# Substitutions in a minibinder against a RimJ/RimL family N-acetyltransferase

The starting design is a 68-residue minibinder that rests its second and third helices, and the loop between them, against a RimJ/RimL family protein N-acetyltransferase from Actinomycetes.

Target sequence: MTIKLRAVDEDDLPFLYKLTSDPDHTGIHQWYGWQNPHRLRRRWEDDGLVGDEGGMLIITKDDDRAGFVSWRKQITSRASFSWSMGLIVAPEFRGKGYGTEAQKLIVRYLFDHSTVNRIEAATEIGNLSEQRALEKAGFTREGVLRGSGFRAGRWHDGVLYGIVRADLDGEL

Starting design: VDLRGKEFTVAQFRRLAPRFIRRGNAANLRAGIRSLSEAIARPPFSPEAKILRGLRRELVRALRRVRR

Backbone model:
């Protein structure tokens, strides 16, 4: 076992800013513009990036920072919500199955520690590697989100994936 | 809460926090903040996590004062 998740520490913040804001590190399908670096630090100071409305955890490989996972609450009714999740693997760790492993870890974490029935993820239709990683992690493809993201001068289609608690029965 | 290799309950750490706030150097405050972050992440949606987030915010404020 080589991939673990851990809480974000202050020393991780420059790494996280680089992955979310530097187009060479975020990836061509995930960079949607510059981000305010002060927002991430303020959120970390407020709740350690593990709050009721969402959070982030560091992906590590043998104690090296390999990326992050994130989630946010998505209200679905007066009595319910789901998590919307994402991740970015650092460039030097890509293509090694670590994204799939990290997705499995965060899915189990979120189901084990909240009452949600559903976790969802969306990616660009052209991001075939993320689609394959989600499918390997047990997500089901649910549909095309036509014209859902504006990036690089054009509208891009997204693909929605979902996993529900029952999909993991017997996996424990 | 795991701090310097010792495990503390929420109640125990709540009693220790004022000392970190009043007297902690930067290294001790960072260690406490790190330990609280990890403890919050383990049960993030519990009533205990809310308490720990509050204590953590106090330590973060104290760290900023010490670094000035």
């Amino acid at each position: 076992m080589t991939i673990k998740l851990r809480a974000v520490d202050e020393d991780d913040l420059p790494f996280l800013y680089k992955l979310t804001s530097d187009p060479d590190h975020t990836g061509i399908h995930q960079w949607y513009g510059w981000q305010n670096p002060h927002r991430l630090r303020r959120r970390w100071e407020d709740d350690g990036l593990v709050g009721d409305e969402g959070g982030m955890l560091i992906i590590t490989k043998d104690d090296d920072r390999a990326g992050f996972v994130s989630w946010r609450k998505q209200i679905t009714s007066r009595a319910s919500f789901s998590w919307s999740m994402g991740l970015i693997v650092a460039p030097e760790f890509r293509g090694k199955g670590y994204g799939t492993e990290a997705q499995k870890l965060i899915v189990r974490y979120l189901f084990d520690h909240s009452t949600v029935n559903r976790i969802e993820a969306a990616t660009e239709i052209g991001n075939l590697s993320e689609q394959r990683a989600l499918e390997k992690a047990g997500f089901t493809r649910e549909g095309v989100l036509r014209g859902s993201g504006f990036r690089a001068g054009r509208w891009h289609d997204g693909v929605l994936y979902g996993i529900v608690r029952a999909d993991l029965d017997g996996e424990l | 809460v795991d701090l310097r290799g010792k495990e503390f309950t929420v109640a125990q750490f709540r009693r220790l926090a004022p000392r970190f706030i009043r007297r902690g150097n930067a290294a001790n405050l960072r260690a406490g903040i790190r330990s609280l972050s990890e403890a919050i992440a383990r049960p993030p949606f519990s009533p205990e996590a809310k308490i720990l987030r509050g204590l953590r915010r106090e330590l973060v404020r104290a760290l900023r004062r010490v670094r000035r």

Binder helix 2 runs from the target's acidic D9, E10 and D11 past W44 and V50 to Y109. The binder loop lies against target W83, Y109, H113 and S114, and helix 3 presents arginines to target residues including E45, D46 and D52.

All structures and effects on binding are computed rather than measured, reflecting how a structure prediction model rates the interface. Each variant is made from and compared with the template, the best design so far, and substituted positions always belong to the binder.

## R to Y at position 53

Changing R to Y at position 53 is predicted to weaken binding greatly. The arginine forms a salt bridge with target D52, hydrogen-bonds to the V50 backbone and lies against D47 and G51. The variant cannot be placed reliably, plausibly because tyrosine lacks the charge this acidic loop favors.

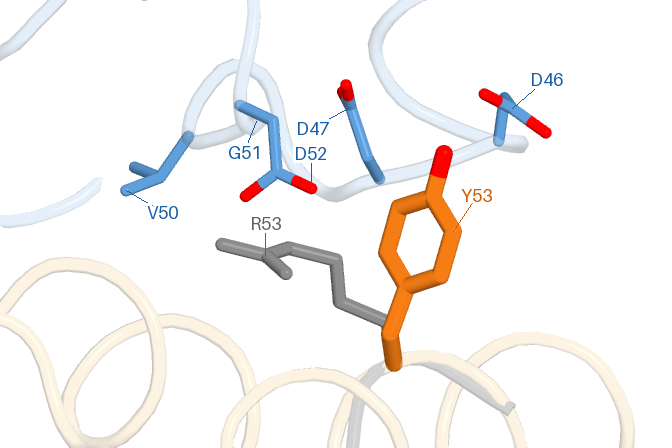
R to Y at position 53, overlaid on the template's pose near target D47, V50 and D52, with the old side chain gray, the new one orange and target residues blue. Throughout, dashed lines are the polar contacts of just the one model drawn; the discussion ignores those that don't recur across predictions.

## R to Q at position 34

The substitution of R to Q at position 34 is expected to reduce affinity. Glutamine is polar but neutral, so it cannot keep the arginine's salt bridge with target D9. That loss is a likely cause, though the variant's pose is uncertain.

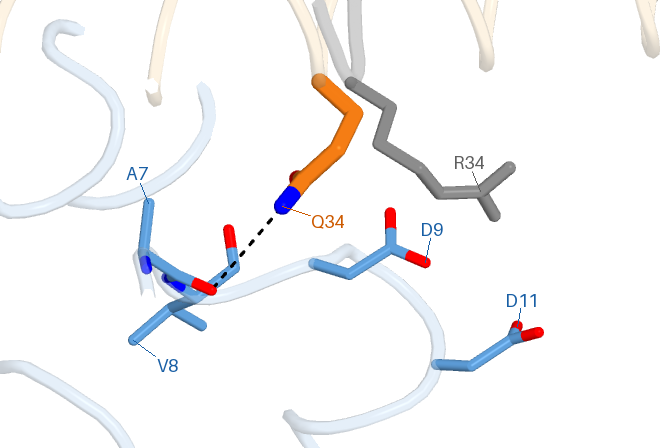
R to Q at position 34, beside target A7, V8, D9 and D11.

## F to M at position 45

With F to M at position 45, the variant is inferior by the score. The loop phenylalanine nestles against target W83, H113 and S114. Flexible methionine may fill that site less well than a flat ring, but no dependable pose emerges to confirm this.

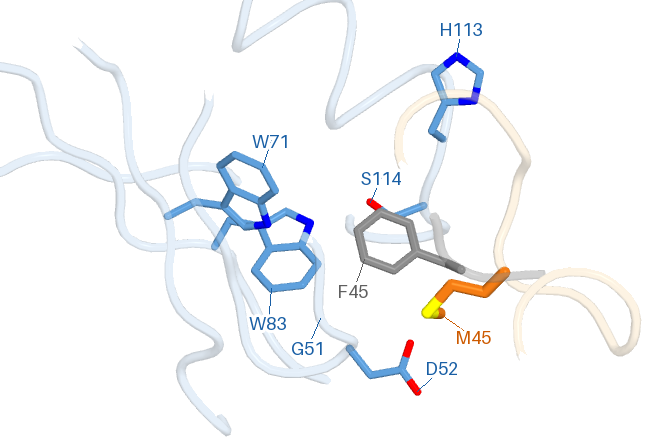
F to M at position 45, among target W71, W83, H113 and S114.

## R to H at position 34 and S to D at position 37

Together, R to H at position 34 and S to D at position 37 are predicted to diminish binding sharply. In the template, R34 pairs with target D9, while S37 grazes target A7 and V8. The variant has no settled placement. Making helix 2 more negative beside an acidic patch is probably unfavorable, but the two effects cannot be separated.

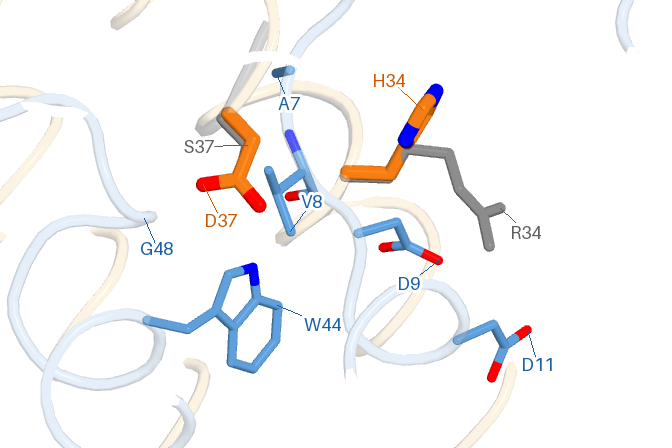
R to H at position 34 and S to D at position 37, overlaid on the template's pose near target A7, V8 and D9.

## I to V at position 40 and P to F at position 44

Combining I to V at position 40 with P to F at position 44 is expected to hurt badly. Both original residues touch target V50, and the proline also meets target Y109 and H113. The new pose is unresolved, and either the shorter valine or a bulkier, less constrained loop could be responsible.

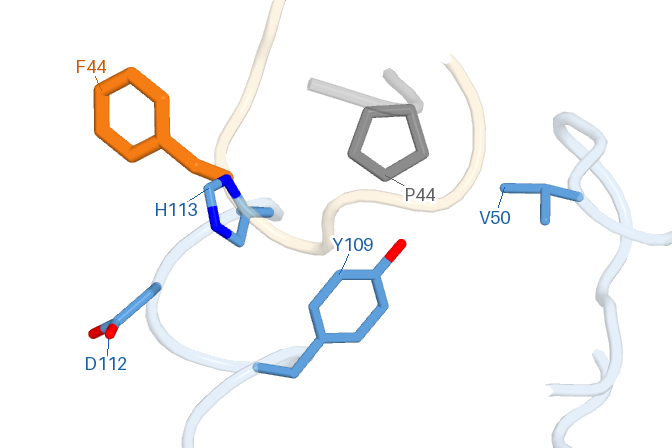
P to F at position 44, overlaid on the template's pose near target V50, Y109 and H113.

## R to K at position 42 and P to N at position 43

The pair R to K at position 42 and P to N at position 43 is predicted to strengthen binding, and both enter the template. Position 42 trades a backbone hydrogen bond to target H113 for a glancing contact, while position 43 only brushes H113 before and after. Binder R53 also stops resting against target D47. These contacts do not explain the gain.

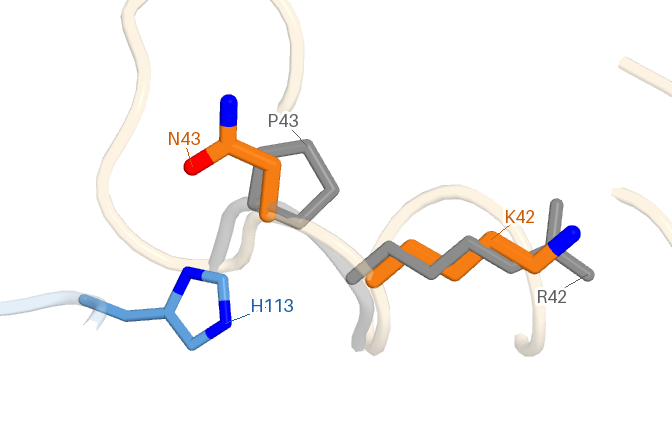
R to K at position 42 and P to N at position 43, next to target H113.

## V to F at position 60

A change of V to F at position 60 is expected to reduce affinity severely. Valine sits against target E45, and phenylalanine reaches target W44 as well, but binder R30 loses a salt bridge with target D9. The larger ring may shift the binder enough to outweigh its added contact.

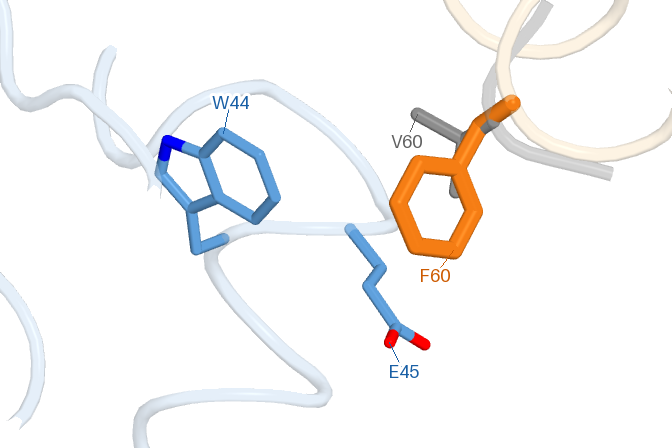
V to F at position 60, beside target W44 and E45.

## R to L at position 57

Predicted binding is about the same with R to L at position 57, which is not kept. The arginine engages target D46 through packing, a salt bridge and a hydrogen bond to its backbone, whereas leucine only skims target E45 and D46. Binder P44 also parts from target V50. These interactions appear dispensable here.

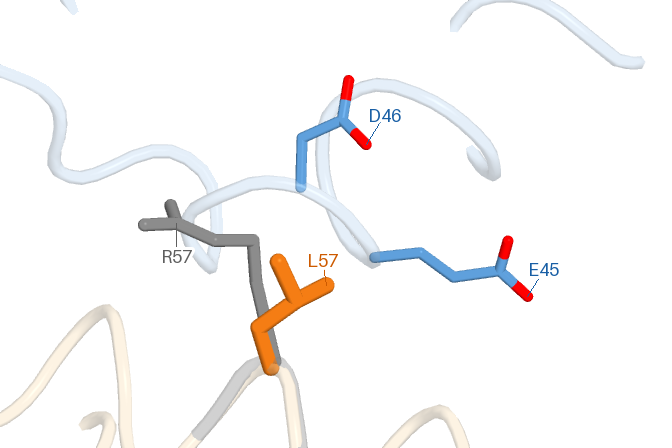
R to L at position 57, beside target E45 and D46.

## R to E at position 67

Switching R to E at position 67 leaves expected affinity essentially unchanged, and the template stands. The salt bridge to target E10 disappears, and glutamate finds no stable partner. Binder R64 picks up E10, perhaps compensating, although it also nears the like-charged target R41. Binder R30 loses its bridges to target D9 and D11.

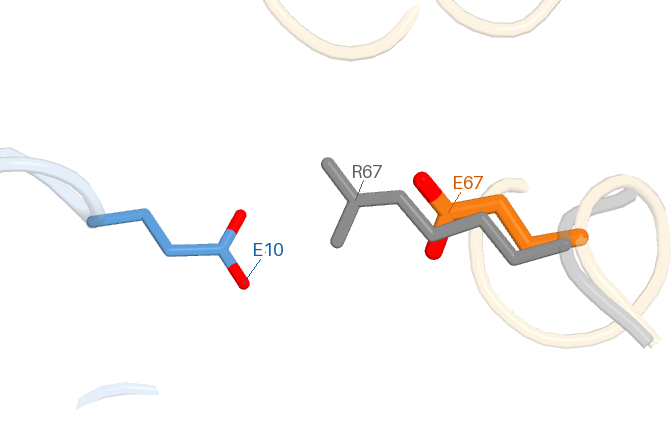
R to E at position 67, with target E10.

## G to A at position 54

The substitution of G to A at position 54 is expected to enhance affinity and is carried forward. Neither residue makes lasting contact with the target, though binder F45 now meets target D52. Alanine favors helices more than glycine does, so it may act indirectly by steadying helix 3.

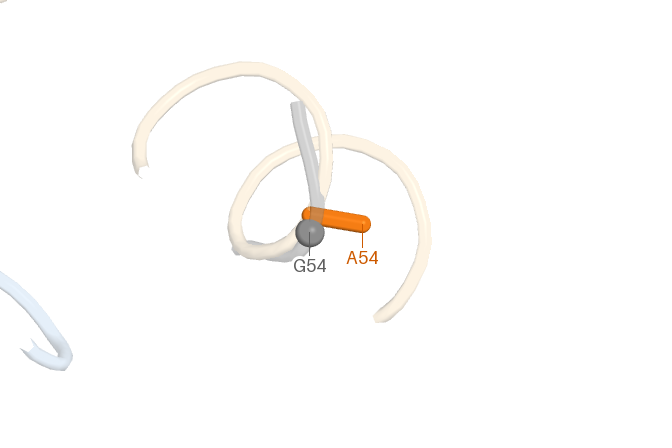
G to A at position 54, with no target residue close enough to be drawn.

## R to K at position 67

Changing R to K at position 67 is predicted to weaken binding. Lysine keeps the charge but not the salt bridge with target E10. Elsewhere, binder R30, P44 and F45 lose contacts with target D11, V50 and D52, respectively. Since glutamate at 67 also gives up E10 and is tolerated in the earlier template, these wider changes may matter more than the bridge itself.

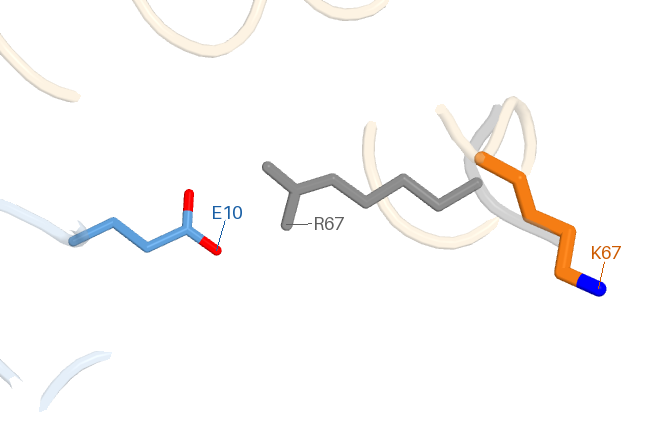
R to K at position 67, with target E10.

## A to D at position 41 and F to S at position 45

The variant with A to D at position 41 and F to S at position 45 is far inferior by the score. In the template, the alanine backbone hydrogen-bonds to target Y109, and the phenylalanine contacts target D52, W83, H113 and S114. No reliable pose remains. Losing the ring probably contributes, as with methionine, and the aspartate may add its own cost.

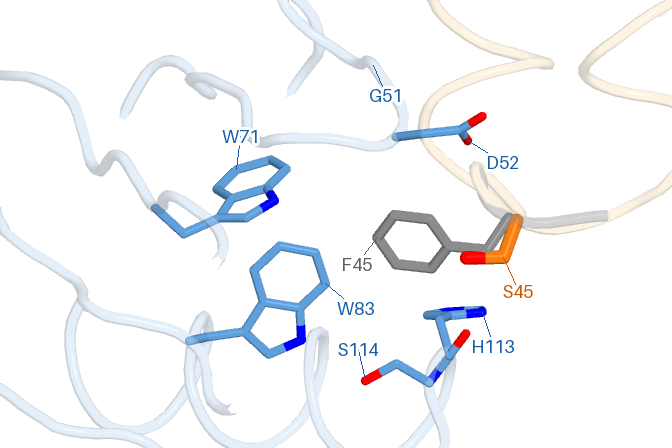
F to S at position 45, overlaid on the template's pose near target D52, W83, H113 and S114.

## R to P at position 56 and V to W at position 60

Pairing R to P at position 56 with V to W at position 60 is predicted to diminish binding greatly. The arginine lies against target W44 and hydrogen-bonds to the backbone of W44 and E45, while the valine touches E45. Proline could distort helix 3 and tryptophan could crowd the interface, but the variant's placement is too uncertain to tell.

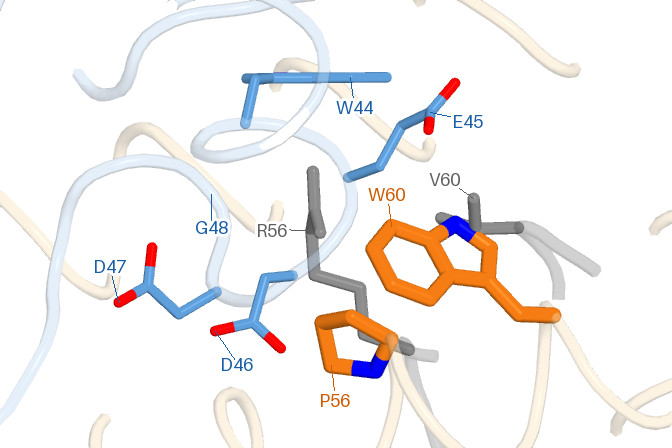
R to P at position 56 and V to W at position 60, overlaid on the template's pose near target W44 and E45.

## R to Q at position 56

On its own, R to Q at position 56 is expected to hurt severely, and the binder has no well-defined pose. Glutamine is comfortable in helices, which points to the arginine side chain itself. Its reach and hydrogen-bond donors probably suit the backbone carbonyls of target W44 and E45.

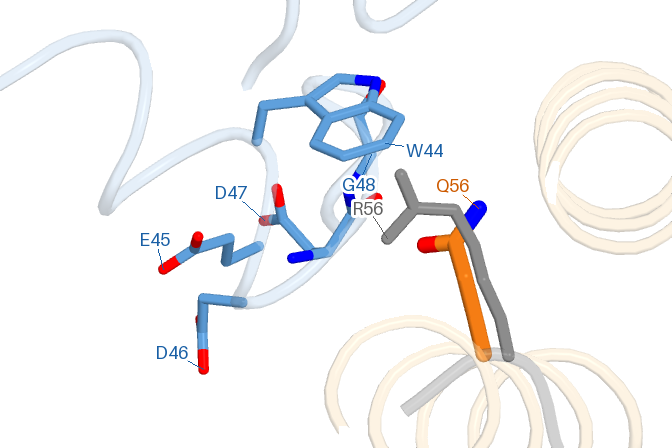
R to Q at position 56, beside target W44, E45 and D46.

## R to A at position 53 and V to M at position 60

Introducing R to A at position 53 and V to M at position 60 is expected to reduce affinity sharply. Alanine cannot reproduce the arginine's bonds to target V50 and D52, and methionine lengthens the side chain facing target E45. The complex is not modelled with confidence. Both positions are sensitive to single substitutions, so either could contribute.

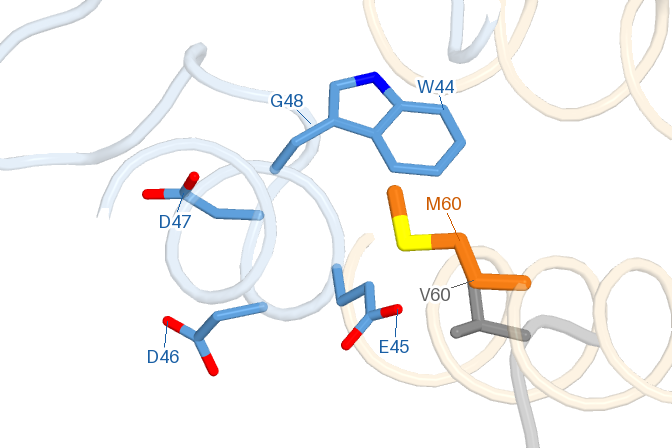
V to M at position 60, near target W44, E45 and D46.

## R to P at position 34

With R to P at position 34, binding is predicted to weaken greatly. Close contact and a salt bridge with target D9 dwindle to a marginal touch. Binder R30 also loses its bridges to target E10 and D11, and binder P44 leaves target V50, suggesting that proline disturbs helix 2 besides removing a charge.

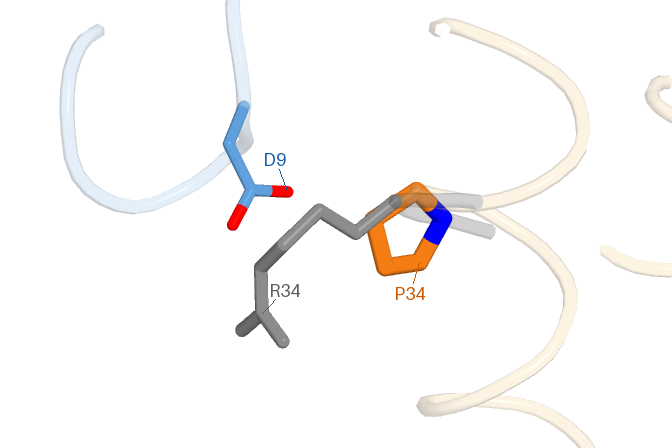
R to P at position 34, beside target D9.

## R to H at position 30

The substitution of R to H at position 30 makes little difference by the score and is not adopted. Salt bridges with target D9, E10 and D11 give way to a hydrogen bond with D9. Binder R34 and F45 lose packing against target D9 and D52, respectively. A polar contact may be enough at this position.

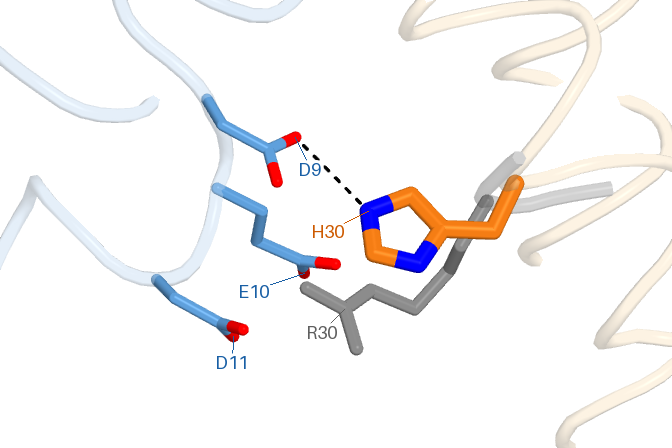
R to H at position 30, facing target D9, E10 and D11.

## A to F at position 41

Changing A to F at position 41 is predicted to boost binding, and the variant becomes the template. The backbone hydrogen bond to target Y109 persists, while the ring settles against target R6, A7, L57 and Y109, probably covering surface that alanine cannot reach. Binder K50 gains a salt bridge with target D52, and binder R53 again meets target D47. In exchange, binder R34, P44 and F45 lose packing against target D9, V50 and D52, respectively.

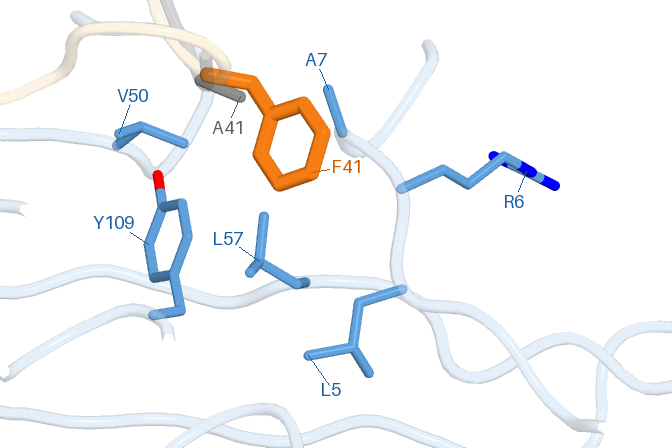
A to F at position 41, among target R6, A7, L57 and Y109.

## The final design and what the target wants

The best design carries F41, K42, N43 and A54. It is far superior to the starting design by the score, and its interface is predicted with confidence.

Final design: VDLRGKEFTVAQFRRLAPRFIRRGNAANLRAGIRSLSEAIFKNPFSPEAKILRALRRELVRALRRVRR

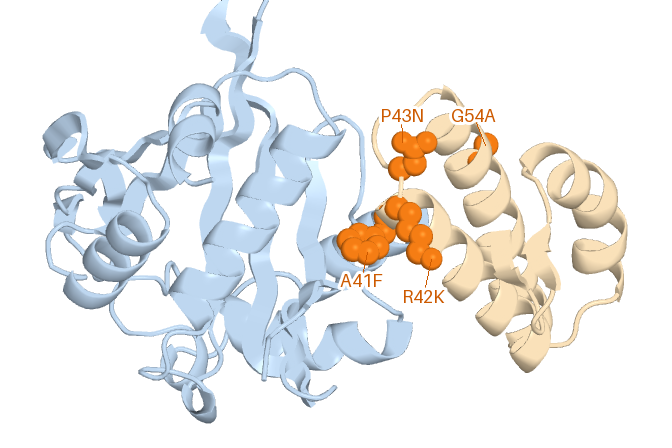
The whole final complex, with the target pale blue, the binder pale orange and side chains that differ from the start as orange spheres.

The predictions favor arginine at particular binder positions: 34 facing target D9, 53 facing target V50 and D52, and 56 facing the backbone of target W44 and E45. Not every salt bridge matters equally, since histidine at 30, leucine at 57 and glutamate at 67 are each tolerated, although lysine at 67 is not.

They also favor aromatic rings, with binder F41 against target R6, A7, L57 and Y109, and binder F45 against target W83, L110, H113 and S114. Compact valine suits position 60, and alanine is preferred to glycine at 54. Binder K42 and N43 are supported only as a pair.

The models argue against removing the key arginines or the ring at 45, enlarging position 60, and placing proline within the contacting helices. Aspartate at 37 or 41 and changes to binder I40 or P44 also warrant caution, though that evidence comes only from combined substitutions.